Student: A phenylalanine stands out on a helix near the end of this target, among many arginines. The protein is heat shock protein 15 from Cardiobacteriaceae: MSDHDSVRLDQWLWAARFYKTRALAKAAIENGQVLVNDQRAKPARTLKPGDRLHIDKHGAQIYDLIVEKSEAKRVAAPVAQTYYQETADSIARRSELQAQQRAARELVQYPERRPDKRDRRQIRAFRHGGE

The starting design is a 94-residue minibinder: SEEEGEETEEEAIRSLLHFAQMGKIAFTSVFVDLEDEDEEEADEDFDPKEYMERYGQSILDQIREHGRKRGLSSEFIEEIAESVRKYFEKLLSQ

The two are predicted to dock like this:
């Protein structure tokens, strides 16, 4: 007799594929990287359609979106994108940031040799403190 | 033919500040997830901490050279470089 259309914030972030695991989603929420309706939230905060999310991944990828579906199931990326609507301003801001990142890499010289994609993944893993 | 317009001090300052900002963006962009399907193990001889420290230092040196080439005072250049150095240290310390 219970029918809940809401879902936990941490589950939804994982289901919508913003984080690879629910543990990573919980950590991001606790570190203040995710705002619900402009406020910090707990991982257990329930989401519903119409809620606004601000997701800031290290200042390098920033999303503002509106929840459209309160789904808890992790699905393929094209289906997951139907769970939300990113705002036009957010799409434009991400595109501008990506252009700035590309321009910065072309303008600023690397010290010895350019890191390839594997090197960059190792650098990112180092920041998180290895295992 | 003559070259027009010497760069003003204001223009030189803006150019250095822009370069410093681009240096911060370039440094930070290394942490963005890449589309790489390879599940490779870490390189045996690659030290990511050392690499990022050298990258940060290289950017600081580039900031200094940029400002010097534009005739800015070394006091101002060092103020900008120190601000960027602190930003990098904060990023690496989490």
């Amino acid at each position: 007799m219970s029918d809940h259309d809401s879902v936990r914030l941490d589950q939804w972030l994982w289901a919508a594929r913003f984080y690879k695991t629910r543990a990573l989603a919980k950590a991001a929420i606790e570190n203040g990287q995710v705002l619900v309706n402009d406020q910090r939230a707990k991982p257990a905060r329930t989401l519903k359609p119409g809620d606004r999310l601000h997701i800031d991944k290290h200042g390098a990828q920033i999303y503002d979106l509106i929840v459209e579906k309160s789904e808890a199931k992790r699905v393929a990326a094209p289906v997951a994108q139907t769970y939300y609507q990113e705002t036009a301003d957010s799409i434009a801001r991400r595109s501008e940031l990506q252009a700035q990142q590309r321009a910065a890499r072309e303008l600023v010289q690397y010290p010895e040799r350019r890191p390839d994609k594997r090197d960059r993944r190792q650098i990112r893993a180092f920041r998180h403190g290895g295992e | 033919s003559e070259e027009e317009g010497e760069e003003t001090e204001e223009e030189a300052i803006r150019s250095l500040l822009h370069f410093a900002q681009m240096g911060k963006i370039a440094f930070t962009s290394v942490f963005v997830d890449l589309e790489d399907e390879d599940e490779e193990e870490a390189d045996e001889d690659f030290d990511p901490k050392e690499y990022m420290e050298r990258y940060g230092q290289s950017i600081l040196d580039q900031i200094r050279e940029h400002g010097r080439k534009r005739g800015l005072s070394s006091e101002f250049i060092e103020e900008i470089a120190e601000s960027v150095r602190k930003y990098f240290e904060k990023l690496l310390s989490q």

Where do they meet?

Tutor: The structures, and the effect of every swap, are computed rather than measured. The binder's first helix lies along the target from Gln100 to Val108, and its second runs past Pro111, Ile123 and that phenylalanine, Phe126. Each round alters the working design, the best binder so far.

Student: Take D33E, K49V and Q62W together. Is that a stronger binder than the start, or a weaker one?

Tutor: Far weaker, by prediction. Originally the binder's Asp33 pairs with target Arg124, Lys49 rests on Phe126, and Gln62 hydrogen-bonds to the Gln109 backbone. The variant finds no reliable placement, and no single swap can be blamed.

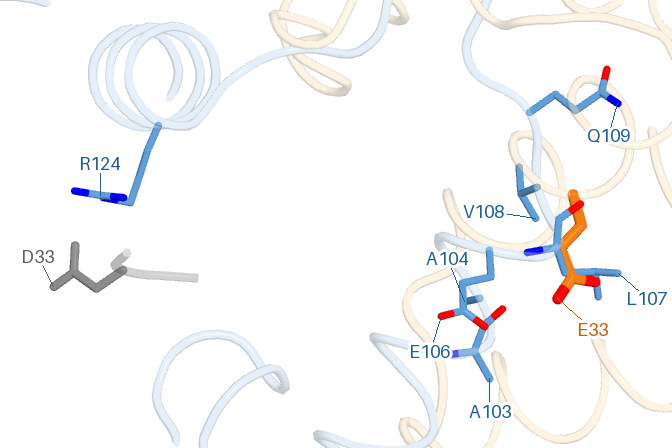
D33E overlaid on the earlier pose near target Leu107 and Arg124, with the old side chain gray, the new one orange and target residues blue. These views use one predicted model apiece and draw its polar contacts as dashes; the description keeps to bonds found in a majority of the models.

Student: Would Q62E alone be worth keeping?

Tutor: No, predicted binding falls sharply, again without a dependable pose. Glutamate has glutamine's shape but cannot donate a hydrogen bond, which may be what the target's Gln109 backbone needs from the second helix.

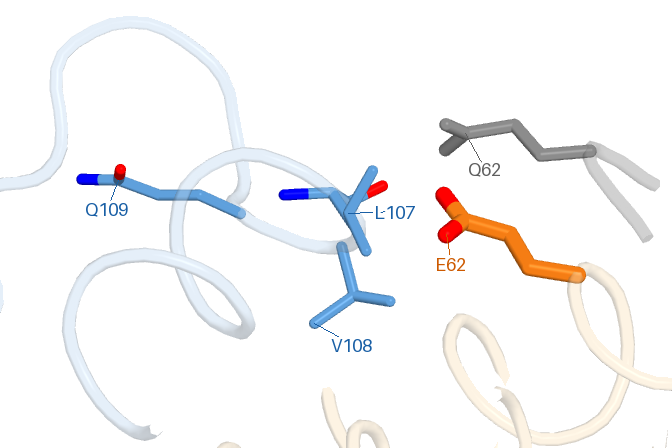
Q62E beside target Leu107, Val108 and Gln109.

Student: Sort T28S, S29D and D36S: stronger, weaker or no change?

Tutor: Essentially no predicted change. On the first helix, Asp29 trades serine's contact with target Gln101 for a salt bridge to Arg105. Positions 28 and 36 hardly reach the target before or after. The start remains the working design.

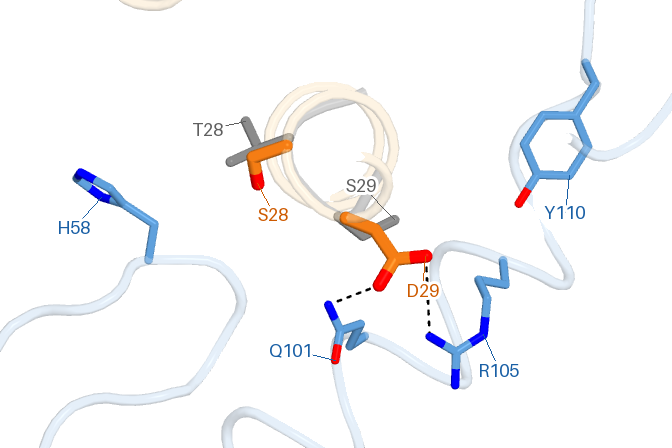
S29D and T28S near target His58, Gln101 and Arg105.

Student: Is the variant with A42E, D45V and F88L stronger or weaker?

Tutor: Much stronger in the model, so all three carry forward. Yet none of the new side chains holds a steady contact, and loop position 42 gives up its touch on target Gln122. The binder shifts, bringing its Phe19 onto target Val108, Ala26 onto Arg105 and Thr28 onto His58. That reseating may explain the gain, but its cause is unclear.

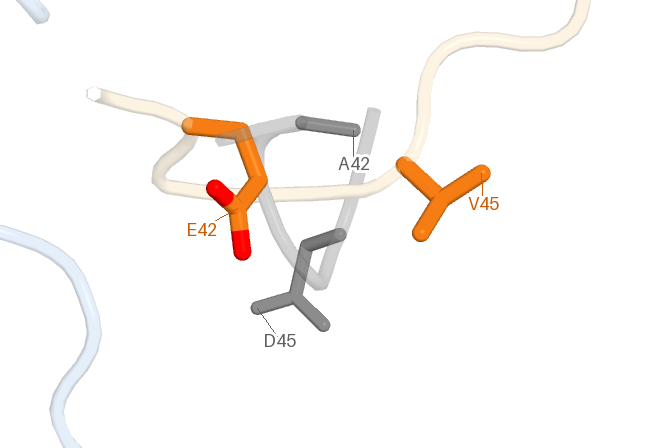
A42E and D45V, with the old binder overlaid on the new pose and no target residue close enough to draw.

Student: Would adopting E89M help?

Tutor: Yes, predicted binding improves, and it stays. Glu89, on the binder's third helix, has no lasting contact, whereas methionine lies against target Phe126. A flexible, nonpolar side chain plausibly suits that ring better than a charge. The binder's Glu50 and Glu53 also reach target Ile123.

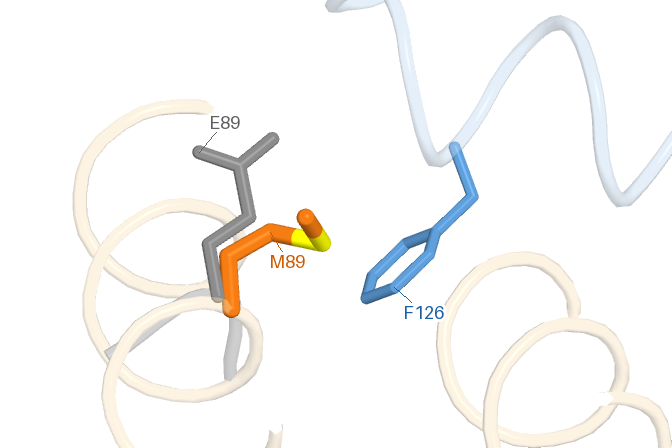
E89M beside target Phe126, with the old binder overlaid on the new pose.

Student: Which bin do D33E and E37A belong in?

Tutor: Stronger, as predicted, and both join the working design. Binder position 33 now pairs with target Arg105, as either aspartate or glutamate. In the loop, Ala37 keeps the backbone hydrogen bond to target Lys20 but loses glutamate's salt bridge to Arg113. These contacts don't explain the improvement.

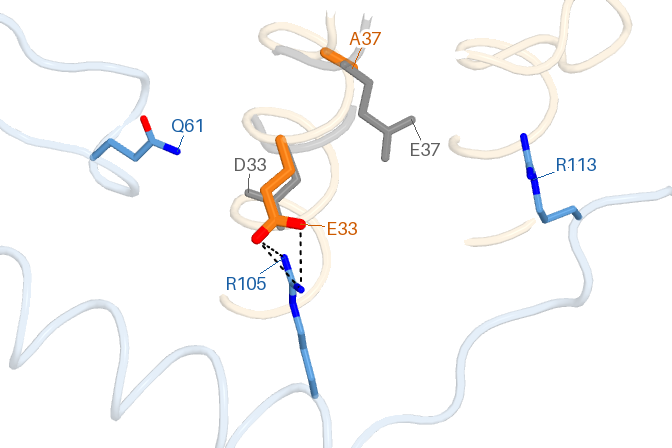
E37A and D33E near target Gln61, Arg105 and Arg113.

Student: Do R54K and Q62K make a stronger binder or a weaker one?

Tutor: A weaker one is expected. The binder's Arg54 lies against target Pro111, Pro115 and Ile123, bonds to the backbone of Glu112 and Arg113, and pairs with Asp119. Lysine keeps only the Asp119 pairing. Lys62 retains the Gln109 bond and adds a salt bridge to Glu112, and the pose moves. Losing arginine's broad, branched tip seems the likelier cost, though it isn't isolated.

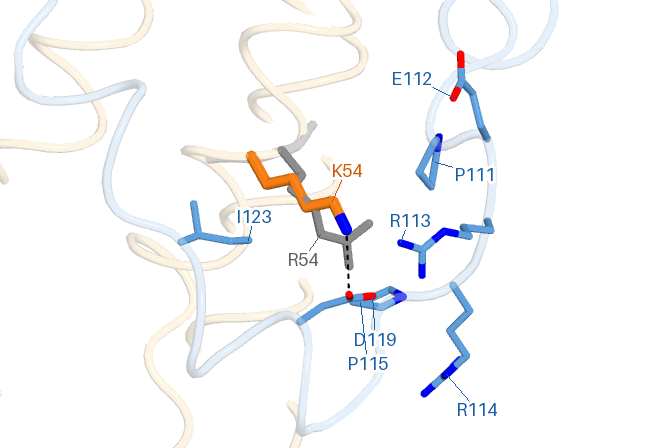
R54K among target Pro111, Glu112, Arg113, Pro115 and Asp119.

Student: Is Y51F worth keeping?

Tutor: No, computed binding declines. The binder's Tyr51 hydrogen-bonds to the target's Pro111 backbone and leans on Pro111 and Arg113. Phenylalanine lacks only the hydroxyl, yet loses all steady contact as the pose shifts. The hydroxyl probably anchors the ring.

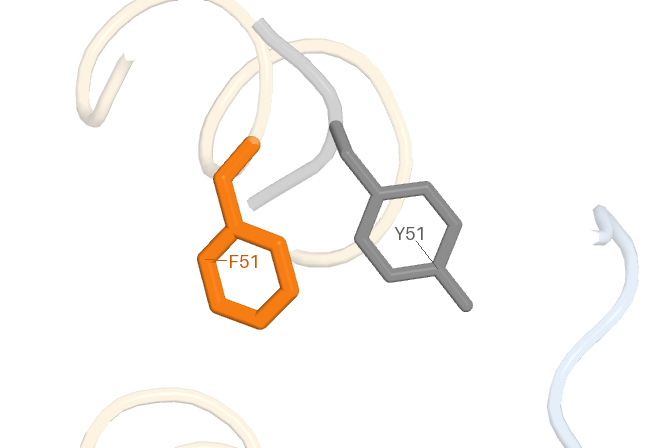
Y51F, with the old binder overlaid on the new pose and no target residue within drawing range.

Student: Where would you sort E33D with E53K?

Tutor: Under weaker, by prediction. Asp33 still pairs with target Arg105. On the second helix, Glu53 lies against Ile123 and Phe126 and pairs with Arg127, while lysine makes no lasting contact and the binder moves. Losing that acid could matter, but so could shortening position 33.

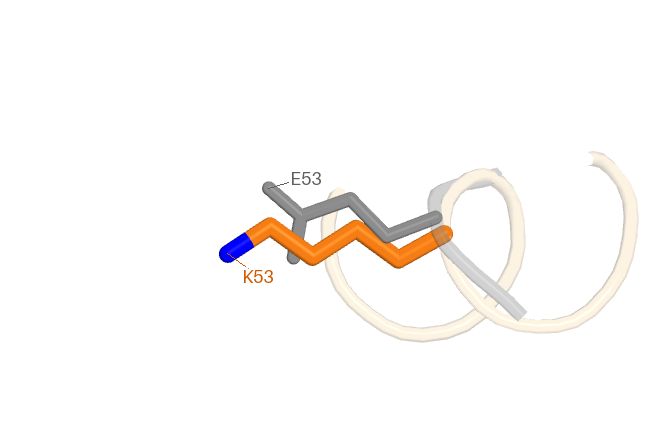
E53K, with the old binder overlaid on the new pose and no target residue near enough to show.

Student: And T28D, stronger or weaker?

Tutor: Far weaker in the model, with no trustworthy pose. The binder's Thr28 now sits against target His58. Aspartate removes a methyl group and brings a charge, which may be costly to shield from water there.

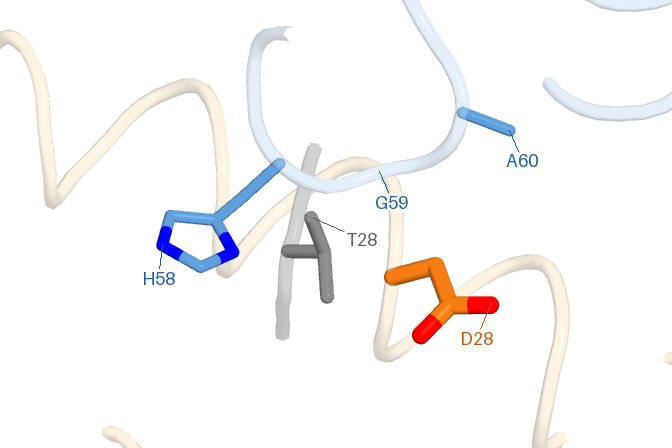
T28D near target His58, Gly59 and Ala60.

Student: Would F19H be worth adopting?

Tutor: No, predicted binding drops steeply and the placement becomes uncertain. The binder's Phe19 covers target Leu107 and Val108. Histidine is smaller and more polar, presumably a poor partner for those greasy side chains.

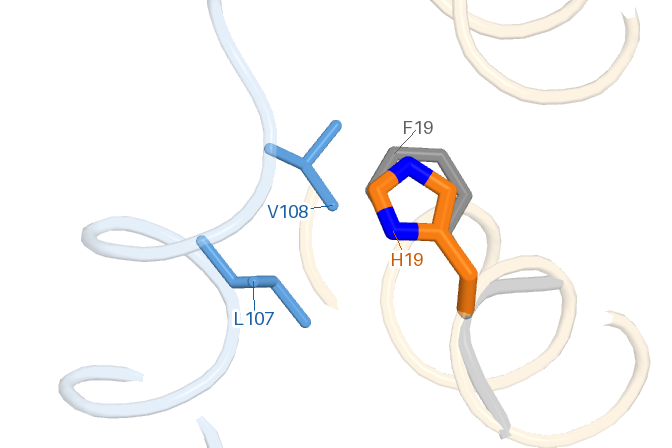
F19H overlaid on the earlier pose beside target Leu107 and Val108.

Student: Which bin for A26E?

Tutor: Weaker, by a large predicted margin. The binder's Ala26 nestles against target Ala104 and Arg105. Glutamate keeps those contacts and adds a salt bridge to Arg105 and a hydrogen bond to Tyr110. However, the binder's Ser29 loses its bonds to Arg105, and Phe19 leaves Val108. The larger side chain seems to disturb its neighbours' fit.

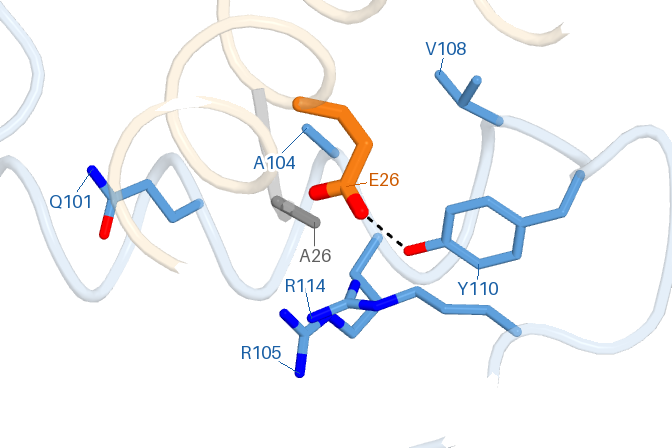
A26E among target Ala104, Arg105, Val108 and Tyr110.

Student: How about A37W, E53M and L91T: stronger or weaker?

Tutor: Weaker, the model says. Trp37 keeps the backbone bond to target Lys20. Met53 lets go of Ile123, Phe126 and Arg127, and Thr91, on the third helix, loses leucine's contact with His58. Either loss could contribute.

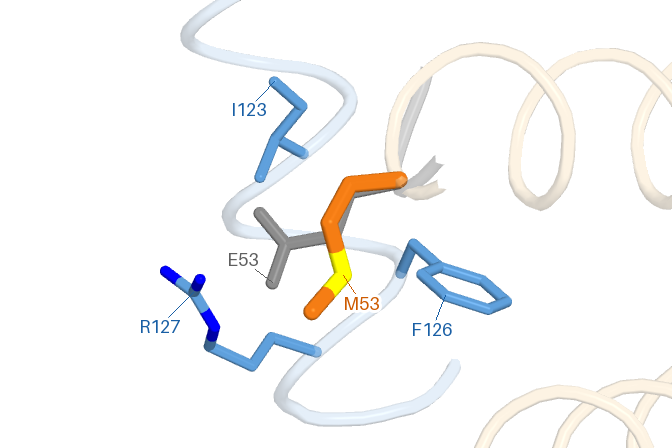
E53M near target Ile123, Phe126 and Arg127.

Student: Would you keep L34F, Y55W and I59V?

Tutor: No, expected binding declines. Binder position 34 goes from grazing target Lys20 to no steady contact. Trp55 rests on Tyr110 and Pro111 as tyrosine does, but Val59 scarcely reaches Val108, which isoleucine meets. That thinner packing is one possible cause.

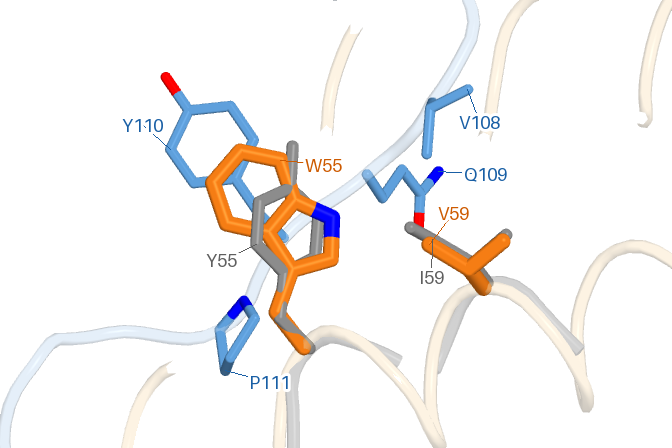
Y55W and I59V along target Val108, Tyr110 and Pro111.

Student: Sort S29D with L88Q.

Tutor: Much weaker by prediction, with no settled pose. In the working design, Ser29 hydrogen-bonds to target Arg105 and Leu88 touches Phe126. S29D was tolerated earlier, so a polar glutamine beside the ring is suspect. But that was in a different pose, and either swap could be responsible.

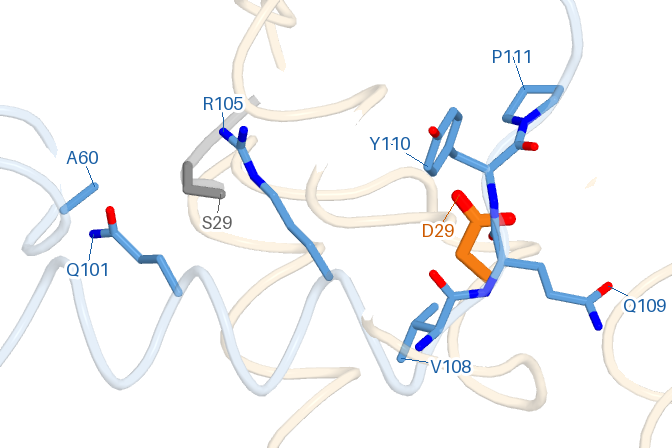
S29D overlaid on the earlier pose near target Gln101, Arg105 and Tyr110.

Student: Is D38E with V45D stronger or weaker?

Tutor: Neither; it is predicted to bind about equally. In the binder's loop, Glu38 keeps the salt bridge to target Arg17 and adds Arg74, while Asp45 loses valine's contact with Arg114. The effects may be small or may cancel. The working design stays unchanged.

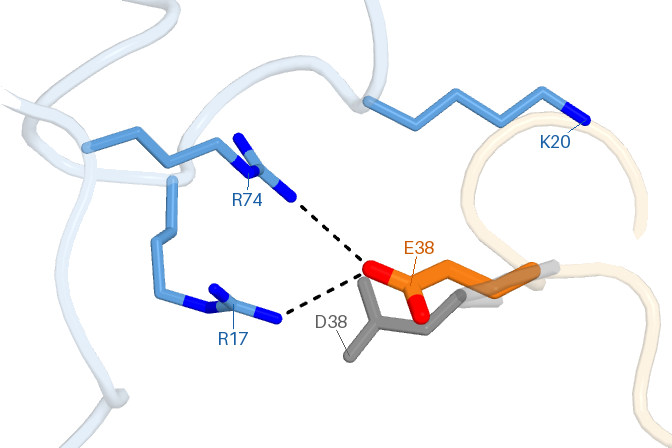
D38E near target Arg17, Lys20 and Arg74.

Student: Should S29N, E35D and E42K be adopted?

Tutor: No, modelled binding falls a long way. Asn29 bonds to the target's Gln101 backbone but loses serine's bonds to Arg105. Asp35 engages Lys57 and Gln61, where glutamate only brushes the target. Lys42 brings a positive charge near target Lys20, and the shifted pose parts the binder's Thr28 from His58. Repulsion and lost bonds may both count.

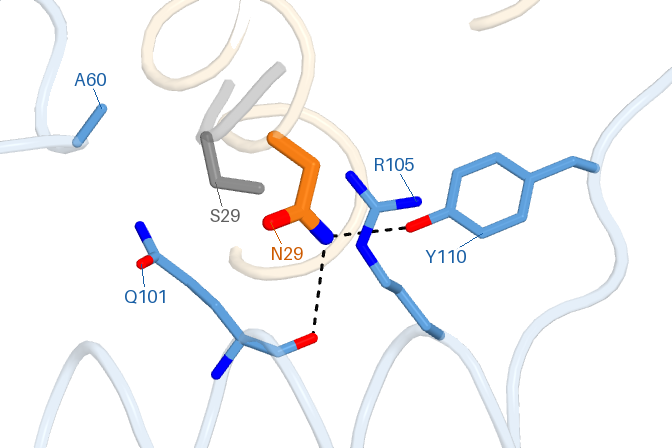
S29N near target Gln101, Arg105 and Tyr110.

Student: Which bin for F19Y, A26E and Y51V?

Tutor: Far weaker, as computed, with no credible placement. Tyr19 adds a hydroxyl to the ring facing target Leu107 and Val108, and Val51 cannot make tyrosine's bond to Pro111. A26E alone already brings a large predicted loss, so this says little about the others.

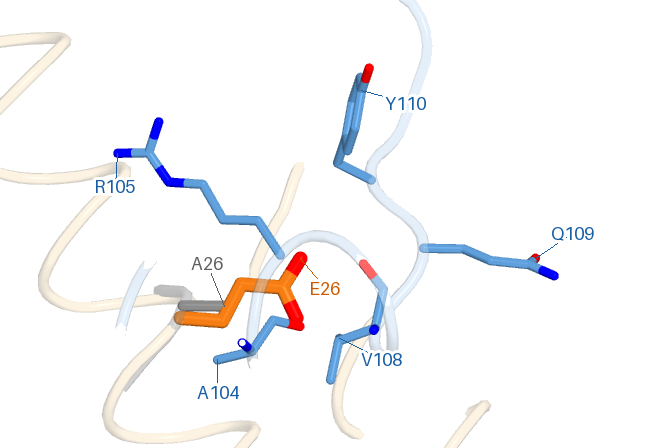
A26E overlaid on the earlier pose near target Ala104, Arg105 and Val108.

Student: So which design comes out best?

Tutor: The one carrying D33E, E37A, A42E, D45V, F88L and E89M. It has a confidently modelled interface and is predicted to bind far better than the start: SEEEGEETEEEAIRSLLHFAQMGKIAFTSVFVELEDADEEEEDEVFDPKEYMERYGQSILDQIREHGRKRGLSSEFIEEIAESVRKYLMKLLSQ

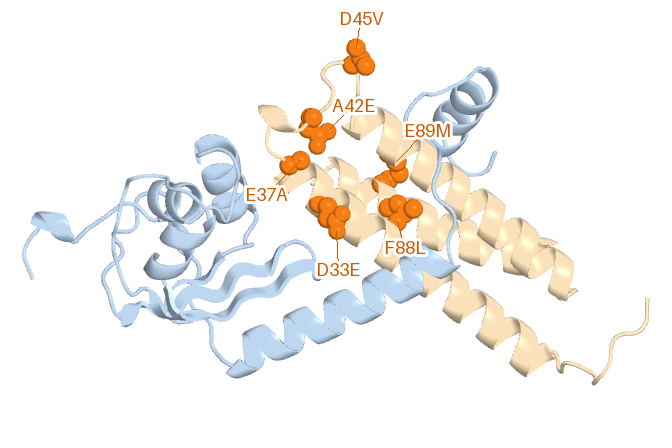
The final complex, with the target pale blue, the binder pale orange and side chains that differ from the start as orange spheres.

Student: What does this target want from a binder?

Tutor: The predictions favor nonpolar cover for the target's Phe126, from binder Met89 alongside Leu60, Leu88 and Leu92. On the first helix they favor Phe19 against target Leu107 and Val108, a small Ala26 against Ala104, and an uncharged Thr28 beside His58.

The target's loop backbone appears to want hydrogen-bond donors: binder Tyr51 for Pro111, Gln62 for Gln109 and, less certainly, Arg54 for Glu112 and Arg113. Binder Ser29 and Glu33 at target Arg105, and Glu53 at Arg127, also look useful, though that evidence comes from combined swaps.

The predictions argue against acids at binder positions 26, 28 and 62, histidine at 19, and removing the hydroxyl at 51. Even on this arginine-rich surface, an added salt bridge is not enough; they favor preserving the close fit around it.